# Minibinder substitutions against a cyclin-like domain-containing protein

The target was a cyclin-like domain-containing protein from Bilateria.

Target sequence: MAGAQEKWYFTKDQLQNSPSRKCGLDADKELAYRQQAANLIQDMGQRLQVSQLCINTAIVYMHRFYAFHSFTQFHRNAIAAAALFLAAKVEEQPRKLEYVIKVAHVCLHRGEGVNALTSEQYQEQI

Starting binder sequence: SIEDIDAEDIEEFANSNSPEGFLSLLARVVAKDVIEEGLDVEDVYNDVKEAFVEFSPDEDYSKEPLEFFIEELDKYLEELKAEQ

Predicted structure:
Amino acid sequence: MAGAQEKWYFTKDQLQNSPSRKCGLDADKELAYRQQAANLIQDMGQRLQVSQLCINTAIVYMHRFYAFHSFTQFHRNAIAAAALFLAAKVEEQPRKLEYVIKVAHVCLHRGEGVNALTSEQYQEQI
Amino acid sequence: SIEDIDAEDIEEFANSNSPEGFLSLLARVVAKDVIEEGLDVEDVYNDVKEAFVEFSPDEDYSKEPLEFFIEELDKYLEELKAEQ
Repeated sequence: MAGAQEKWYFTKDQLQNSPSRKCGLDADKELAYRQQAANLIQDMGQRLQVSQLCINTAIVYMHRFYAFHSFTQFHRNAIAAAALFLAAKVEEQPRKLEYVIKVAHVCLHRGEGVNALTSEQYQEQI
Repeated sequence: SIEDIDAEDIEEFANSNSPEGFLSLLARVVAKDVIEEGLDVEDVYNDVKEAFVEFSPDEDYSKEPLEFFIEELDKYLEELKAEQ
């Protein structure tokens, strides 16, 4: 774990020279986007019932992706879902694409998701 | 190989500065699922479009990545069907 994980932590220099910074995104906004994507992956992974190892792998994939790509070109929510989908396959806990997308939608619409979840629970009983 | 996607392959794409490389890898993974699970391709197109569009509700986004992904997906689907 330690040897394989030495590349998933990013140096201060890598963050200061990130593609997002080069595209005009300031450091505070980039940090916020990274946190939002990580939080989304954590929430989706718990709902998909994958292991915390799988969730952590997906979070590492997201951070590595944005070391080479800009948040202004690849939306953080789409990459969060893609990273978790790929990590689940790598960790041998695969989840179907449609289920990952449905769970992402629920996580992104938490206020509406609460109302929508109640409606879906009612429909499932029927 | 498309059937032998592993952590090293994904890490290589995550470390690359090629958005096309990442989208192509993702398309290969999805194409494999379509063939191996017998998925309805039209349902998959709709799911992918939702991921590219609906996960960005407050932002205008380029359609070029979606269009590239769909082209790659169709390419890999044809390749996998030819190998059956």

All structures and outcomes here were predicted rather than measured, and real binding may differ.

## N15→A + P19→A + D47→L

With N15→A + P19→A + D47→L in place, the binder was predicted to bind better than the starting design. In helix 3, D47 had sat near the like charge of target E98. Leucine removed that repulsion, stayed against target I101 and reached L97, which may explain the gain, though no substitution was tested alone. A19 formed a backbone hydrogen bond to target H69, A15 gave up target F68, and binder E54 gained a hydrogen bond to target H105. All three substitutions were carried forward.

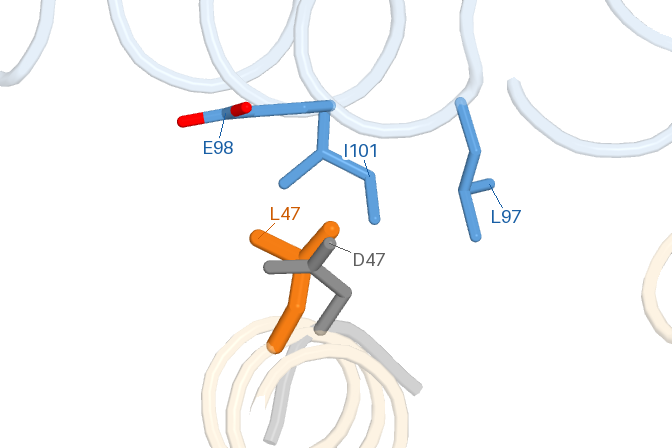
D47→L beside target L97, E98 and I101, with the old side chain gray, the new one orange and target residues blue. These views use one predicted model apiece and draw its polar contacts as dashes; the text counts only contacts that most of the models share.

## F13→Y + F22→I + V29→H

By the model's reckoning, this mutant was a far weaker binder than the best design so far, and it was dropped. In helix 2, F22 had spanned target F65, I79, A82 and L86, while the smaller isoleucine reached only F65. H29 put a polar ring by target L86 and lost F85, and Y13 only grazed target Y61. Poorer filling of this hydrophobic surface was a likely cause.

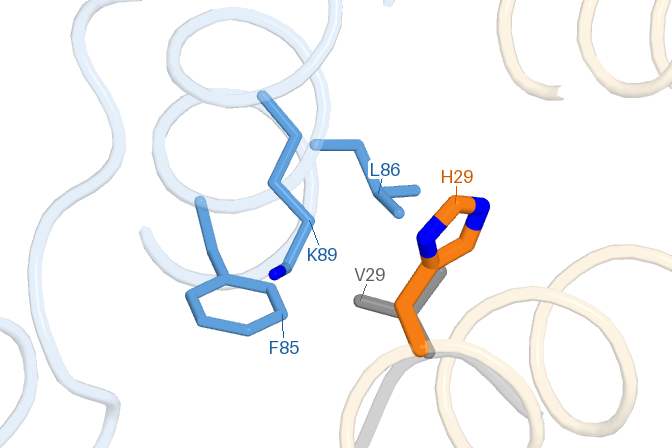
V29→H with target F85, L86 and K89.

## E11→D

The E11→D form was predicted to grip the target about as tightly as before, and was not kept. In helix 1, E11 had no lasting contact, whereas aspartate formed a hydrogen bond to target Y61 and a salt bridge with R64. Exposed polar pairs often gain little over contact with water, which may apply here.

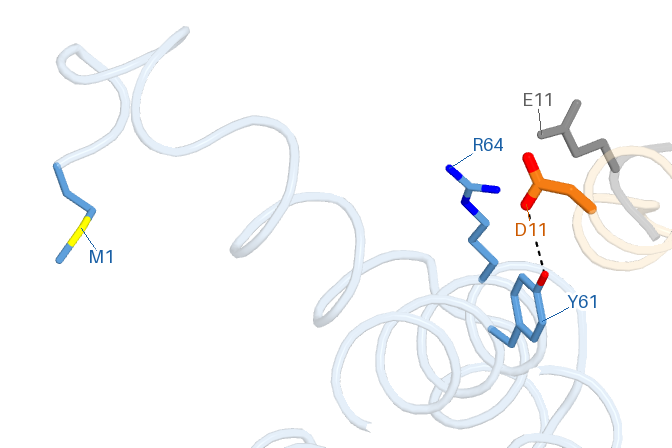
E11→D with target M1, Y61 and R64.

## D6→T + E78→A

With D6→T + E78→A present, the binder's modelled hold stayed about the same. Neither loop position 6 nor position 78 in helix 4 engaged the target before or after. Both substitutions were left out.

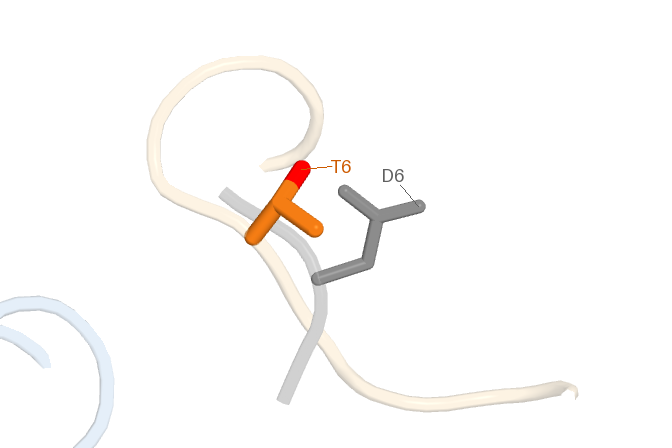
D6→T, with no target residue close enough to draw.

## A19→K + V30→L + Y61→Q

When the binder carried these substitutions, its predicted affinity fell sharply, and none was retained. The binder's loop residue Y61 had lain along target T72, Q73, F74 and H75 and hydrogen-bonded to the F71 backbone. Glutamine did none of this. K19 also lost the bond to target H69, and L30 lost target F85, so the damage could have been shared.

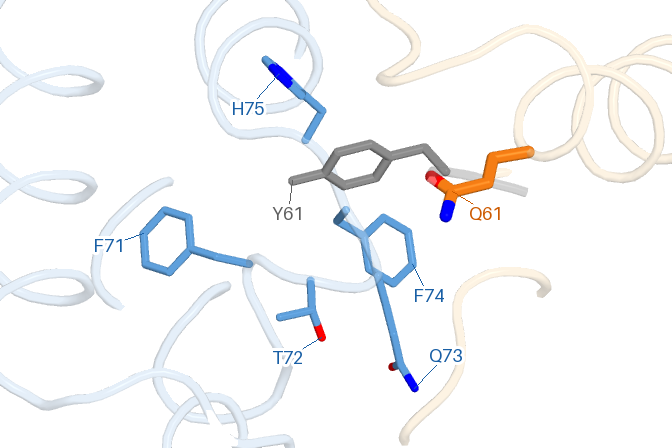
Y61→Q with target F71 through H75.

## E54→H + Y61→H

Checked in silico, this mutant looked like a large downgrade and was discarded. H61 hydrogen-bonded to the target's T72 backbone but lacked tyrosine's broad contact with that loop. H54 still touched target H105 but lost the hydrogen bond to it. Either loss could have contributed.

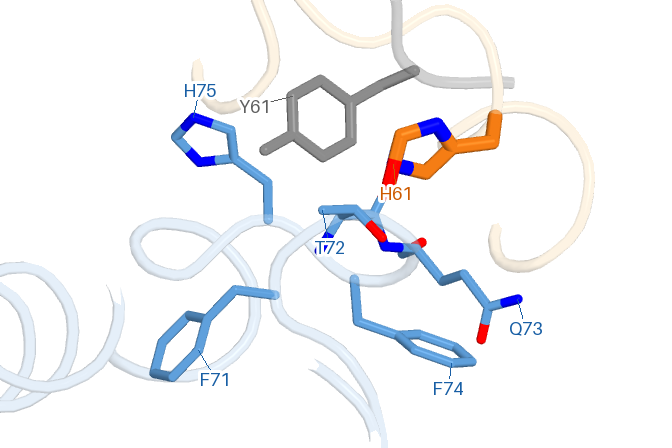
Y61→H with target F71 through H75.

## Y61→K

With Y61→K alone, the binder plausibly bound worse, according to the prediction, so tyrosine stayed. Lysine only brushed target T72 and Q73, losing F74, H75 and the bond to F71. This isolated change suggested that a flexible, charged chain could not replace tyrosine's flat ring and hydroxyl.

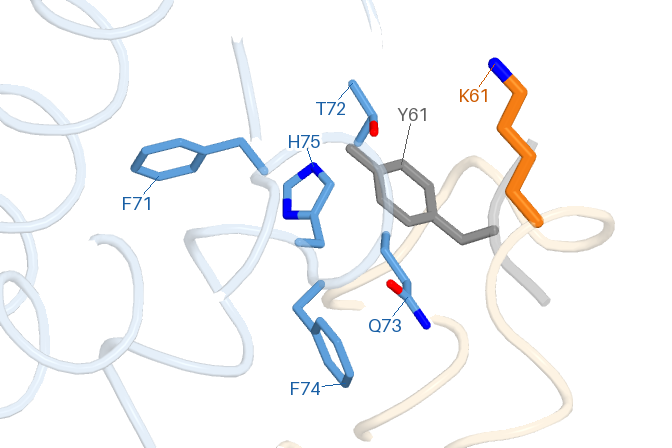
Y61→K with target F71 through H75.

## A19→D + L47→Y + Y61→N

The model rated this mutant a weaker binder than the best design so far, and it was set aside. N61 let go of the target loop, D19 lost the bond to target H69, and Y47 kept target E98 and I101 but not L97. Binder E54 also parted from target H105. New contacts from binder L23 and F55 apparently did not compensate.

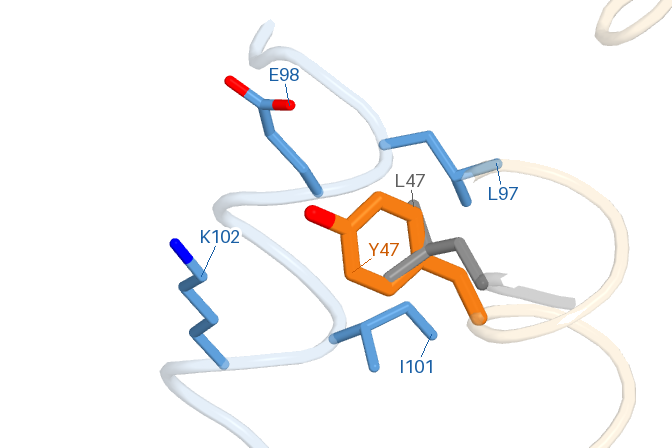
L47→Y with target L97, E98, I101 and K102.

## V30→I

The V30→I form was expected to grip just about as tightly, and valine was retained. Both side chains touched target F85 and L97 from helix 2, so the extra carbon seemed tolerated but unnecessary.

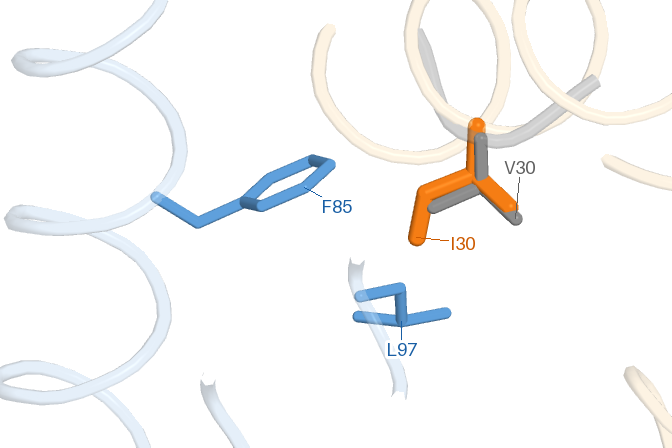
V30→I with target F85 and L97.

## A7→R

With A7→R present, the predicted hold barely changed. In helix 1, alanine had skimmed target V90, while arginine rested against it and formed a salt bridge with E91. As at position 11, an added charge pair brought no clear benefit, and it was not adopted.

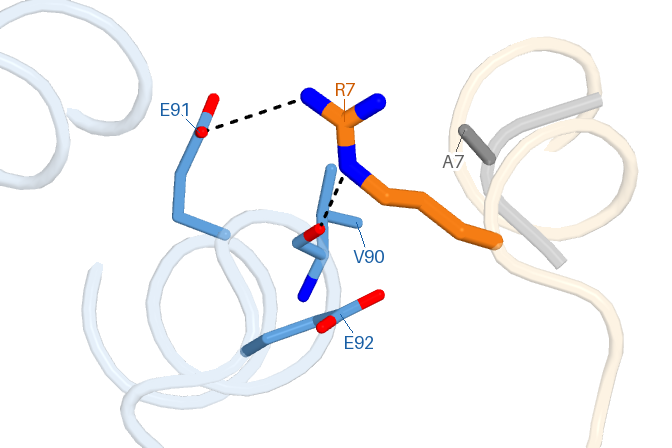
A7→R with target V90, E91 and E92.

## N17→G + L23→F

With N17→G + L23→F, the binder's computed affinity rose, and both were carried forward. L23 in helix 2 had been making no consistent contact, but phenylalanine reached target F74 and I79. In the nearby loop, G17 lost target F68 while keeping the backbone bond to H69. The larger ring may have filled a hydrophobic gap, or glycine may have eased the turn; the mutant did not separate the two.

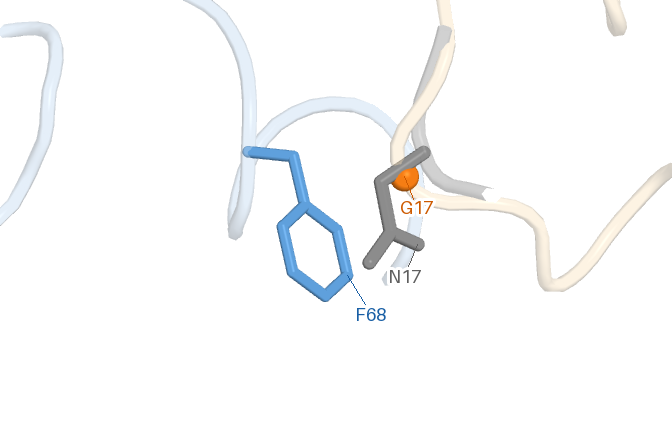
N17→G with target F68.

## A14→I

In silico, A14→I looked like a wash and was not kept. Alanine in helix 1 had touched target Y61, and isoleucine added R64 without evident benefit.

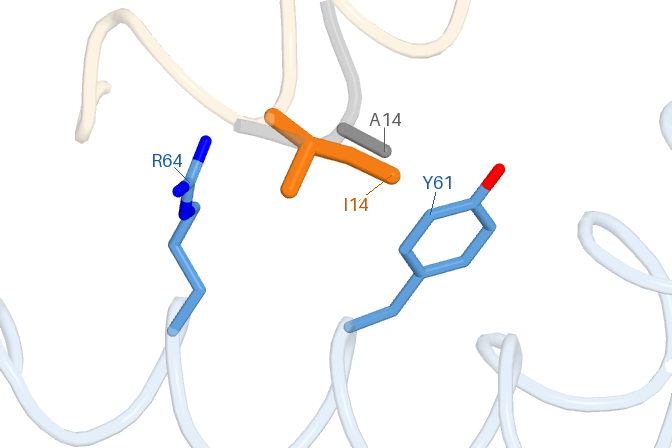
A14→I with target Y61 and R64.

## E54→R + Y61→D

With E54→R + Y61→D in place, the binder was predicted to bind far worse, and the pair was rejected. Aspartate lost all of tyrosine's contacts with the target loop. E54 had by then hydrogen-bonded to target H105 and H109, while arginine kept only H105. The result fitted a need for tyrosine at binder position 61, but left the cost of R54 unknown.

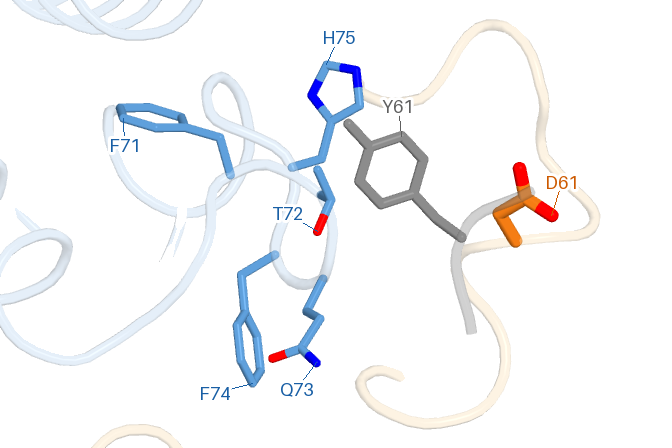
Y61→D with target F71 through H75.

## A19→I + F55→A

By the model's estimate, this mutant was much weaker than the best design so far, and it went no further. In helix 3, F55 had nestled among target N77, A78, A81, A104 and L108. Alanine kept the backbone bond to H75 but no longer reached A81, A104 or L108, probably leaving a cavity. The bulkier I19 lost target F65 and H69, and binder Y61 lost its bond to target F71.

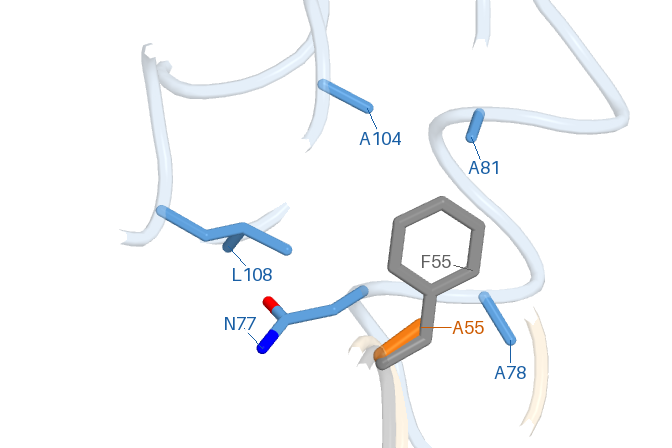
F55→A with target N77, A78, A81, A104 and L108.

## A14→L

The A14→L form was predicted to grip more tightly and became the best design so far. Leucine touched target Y61 and R64, as isoleucine had, but also reached F65. Branching farther from the backbone probably gave it that reach, and leucine also suits a helix better than isoleucine does.

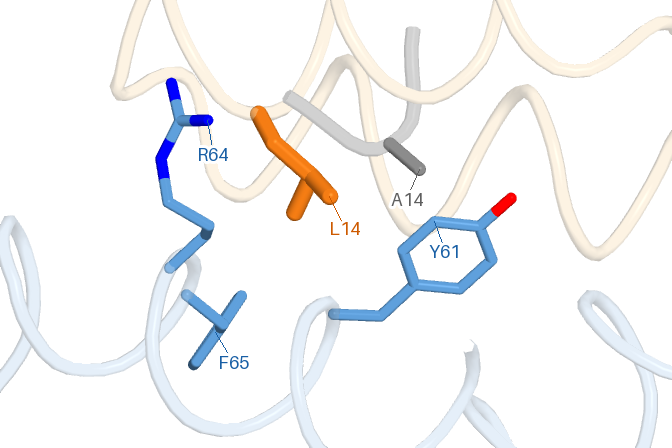
A14→L with target Y61, R64 and F65, the old binder laid onto the new pose.

## V29→A

With V29→A present, the modelled hold tightened, and the substitution was carried forward. Valine had touched target F85, L86 and K89, and alanine kept only K89, so the contacts did not explain the gain. Alanine may have stabilized helix 2 or let it sit more comfortably against the target.

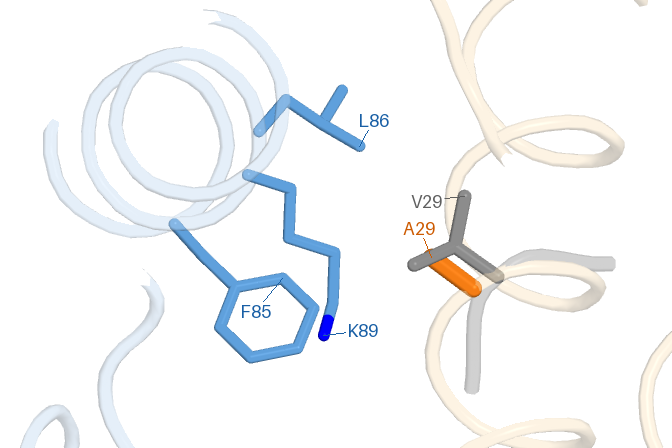
V29→A with target F85, L86 and K89.

## E11→D

When the updated binder carried E11→D, its predicted affinity held roughly steady. Glutamate had only skirted target R64, while aspartate formed a salt bridge and a backbone hydrogen bond with it. These again made no clear difference, and E11 stayed.

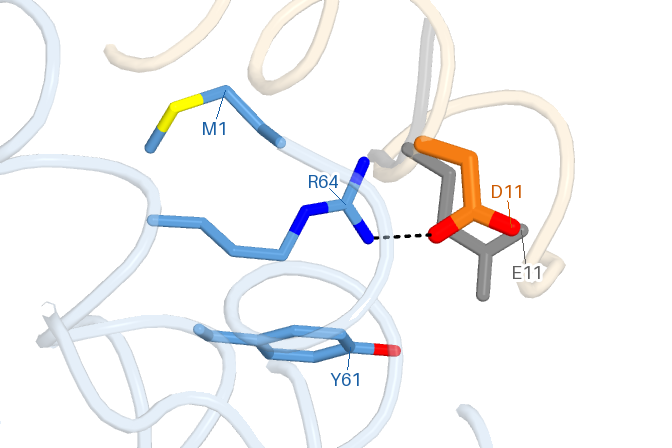
E11→D with target M1, Y61 and R64.

## The final design

The best design overall carried A14→L + N15→A + N17→G + P19→A + L23→F + V29→A + D47→L. It was predicted to bind far better than the starting design, with a confidently modelled interface.

Final binder sequence: SIEDIDAEDIEEFLASGSAEGFFSLLARAVAKDVIEEGLDVEDVYNLVKEAFVEFSPDEDYSKEPLEFFIEELDKYLEELKAEQ

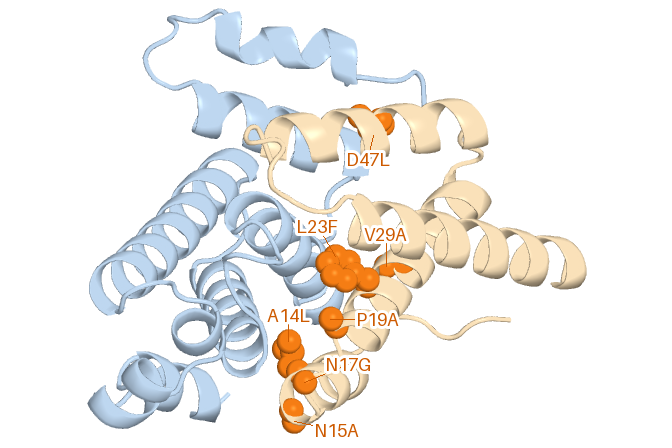
The final complex, with the target pale blue, the binder pale orange and side chains that differ from the start shown as orange spheres.

## What the target wants from a binder

The predictions favored well-fitted hydrophobic side chains. Binder F22, F23, L26 and V30 covered the target surface formed by F65, F74, I79, A82, F85, L86 and L97. Leucine suited binder position 14, where it reached target F65, and position 47, where the starting aspartate had faced target E98.

Binder Y61 had the clearest support as an anchor, holding the target's F71–H75 loop, and every mutant that replaced it fared worse. Binder F55 in the pocket by target A81, A104 and L108, and E54 beside target H105 and H109, also seemed worth keeping, though they were only changed alongside other residues. Alanine was favored at binder position 29 and, less certainly, at 19, next to target H69.

The predictions argued against replacing binder Y61 and, more tentatively, against shrinking F22 or F55 or adding bulk at 19 or 29. Extra salt bridges from binder positions 7 and 11 offered no clear predicted gain.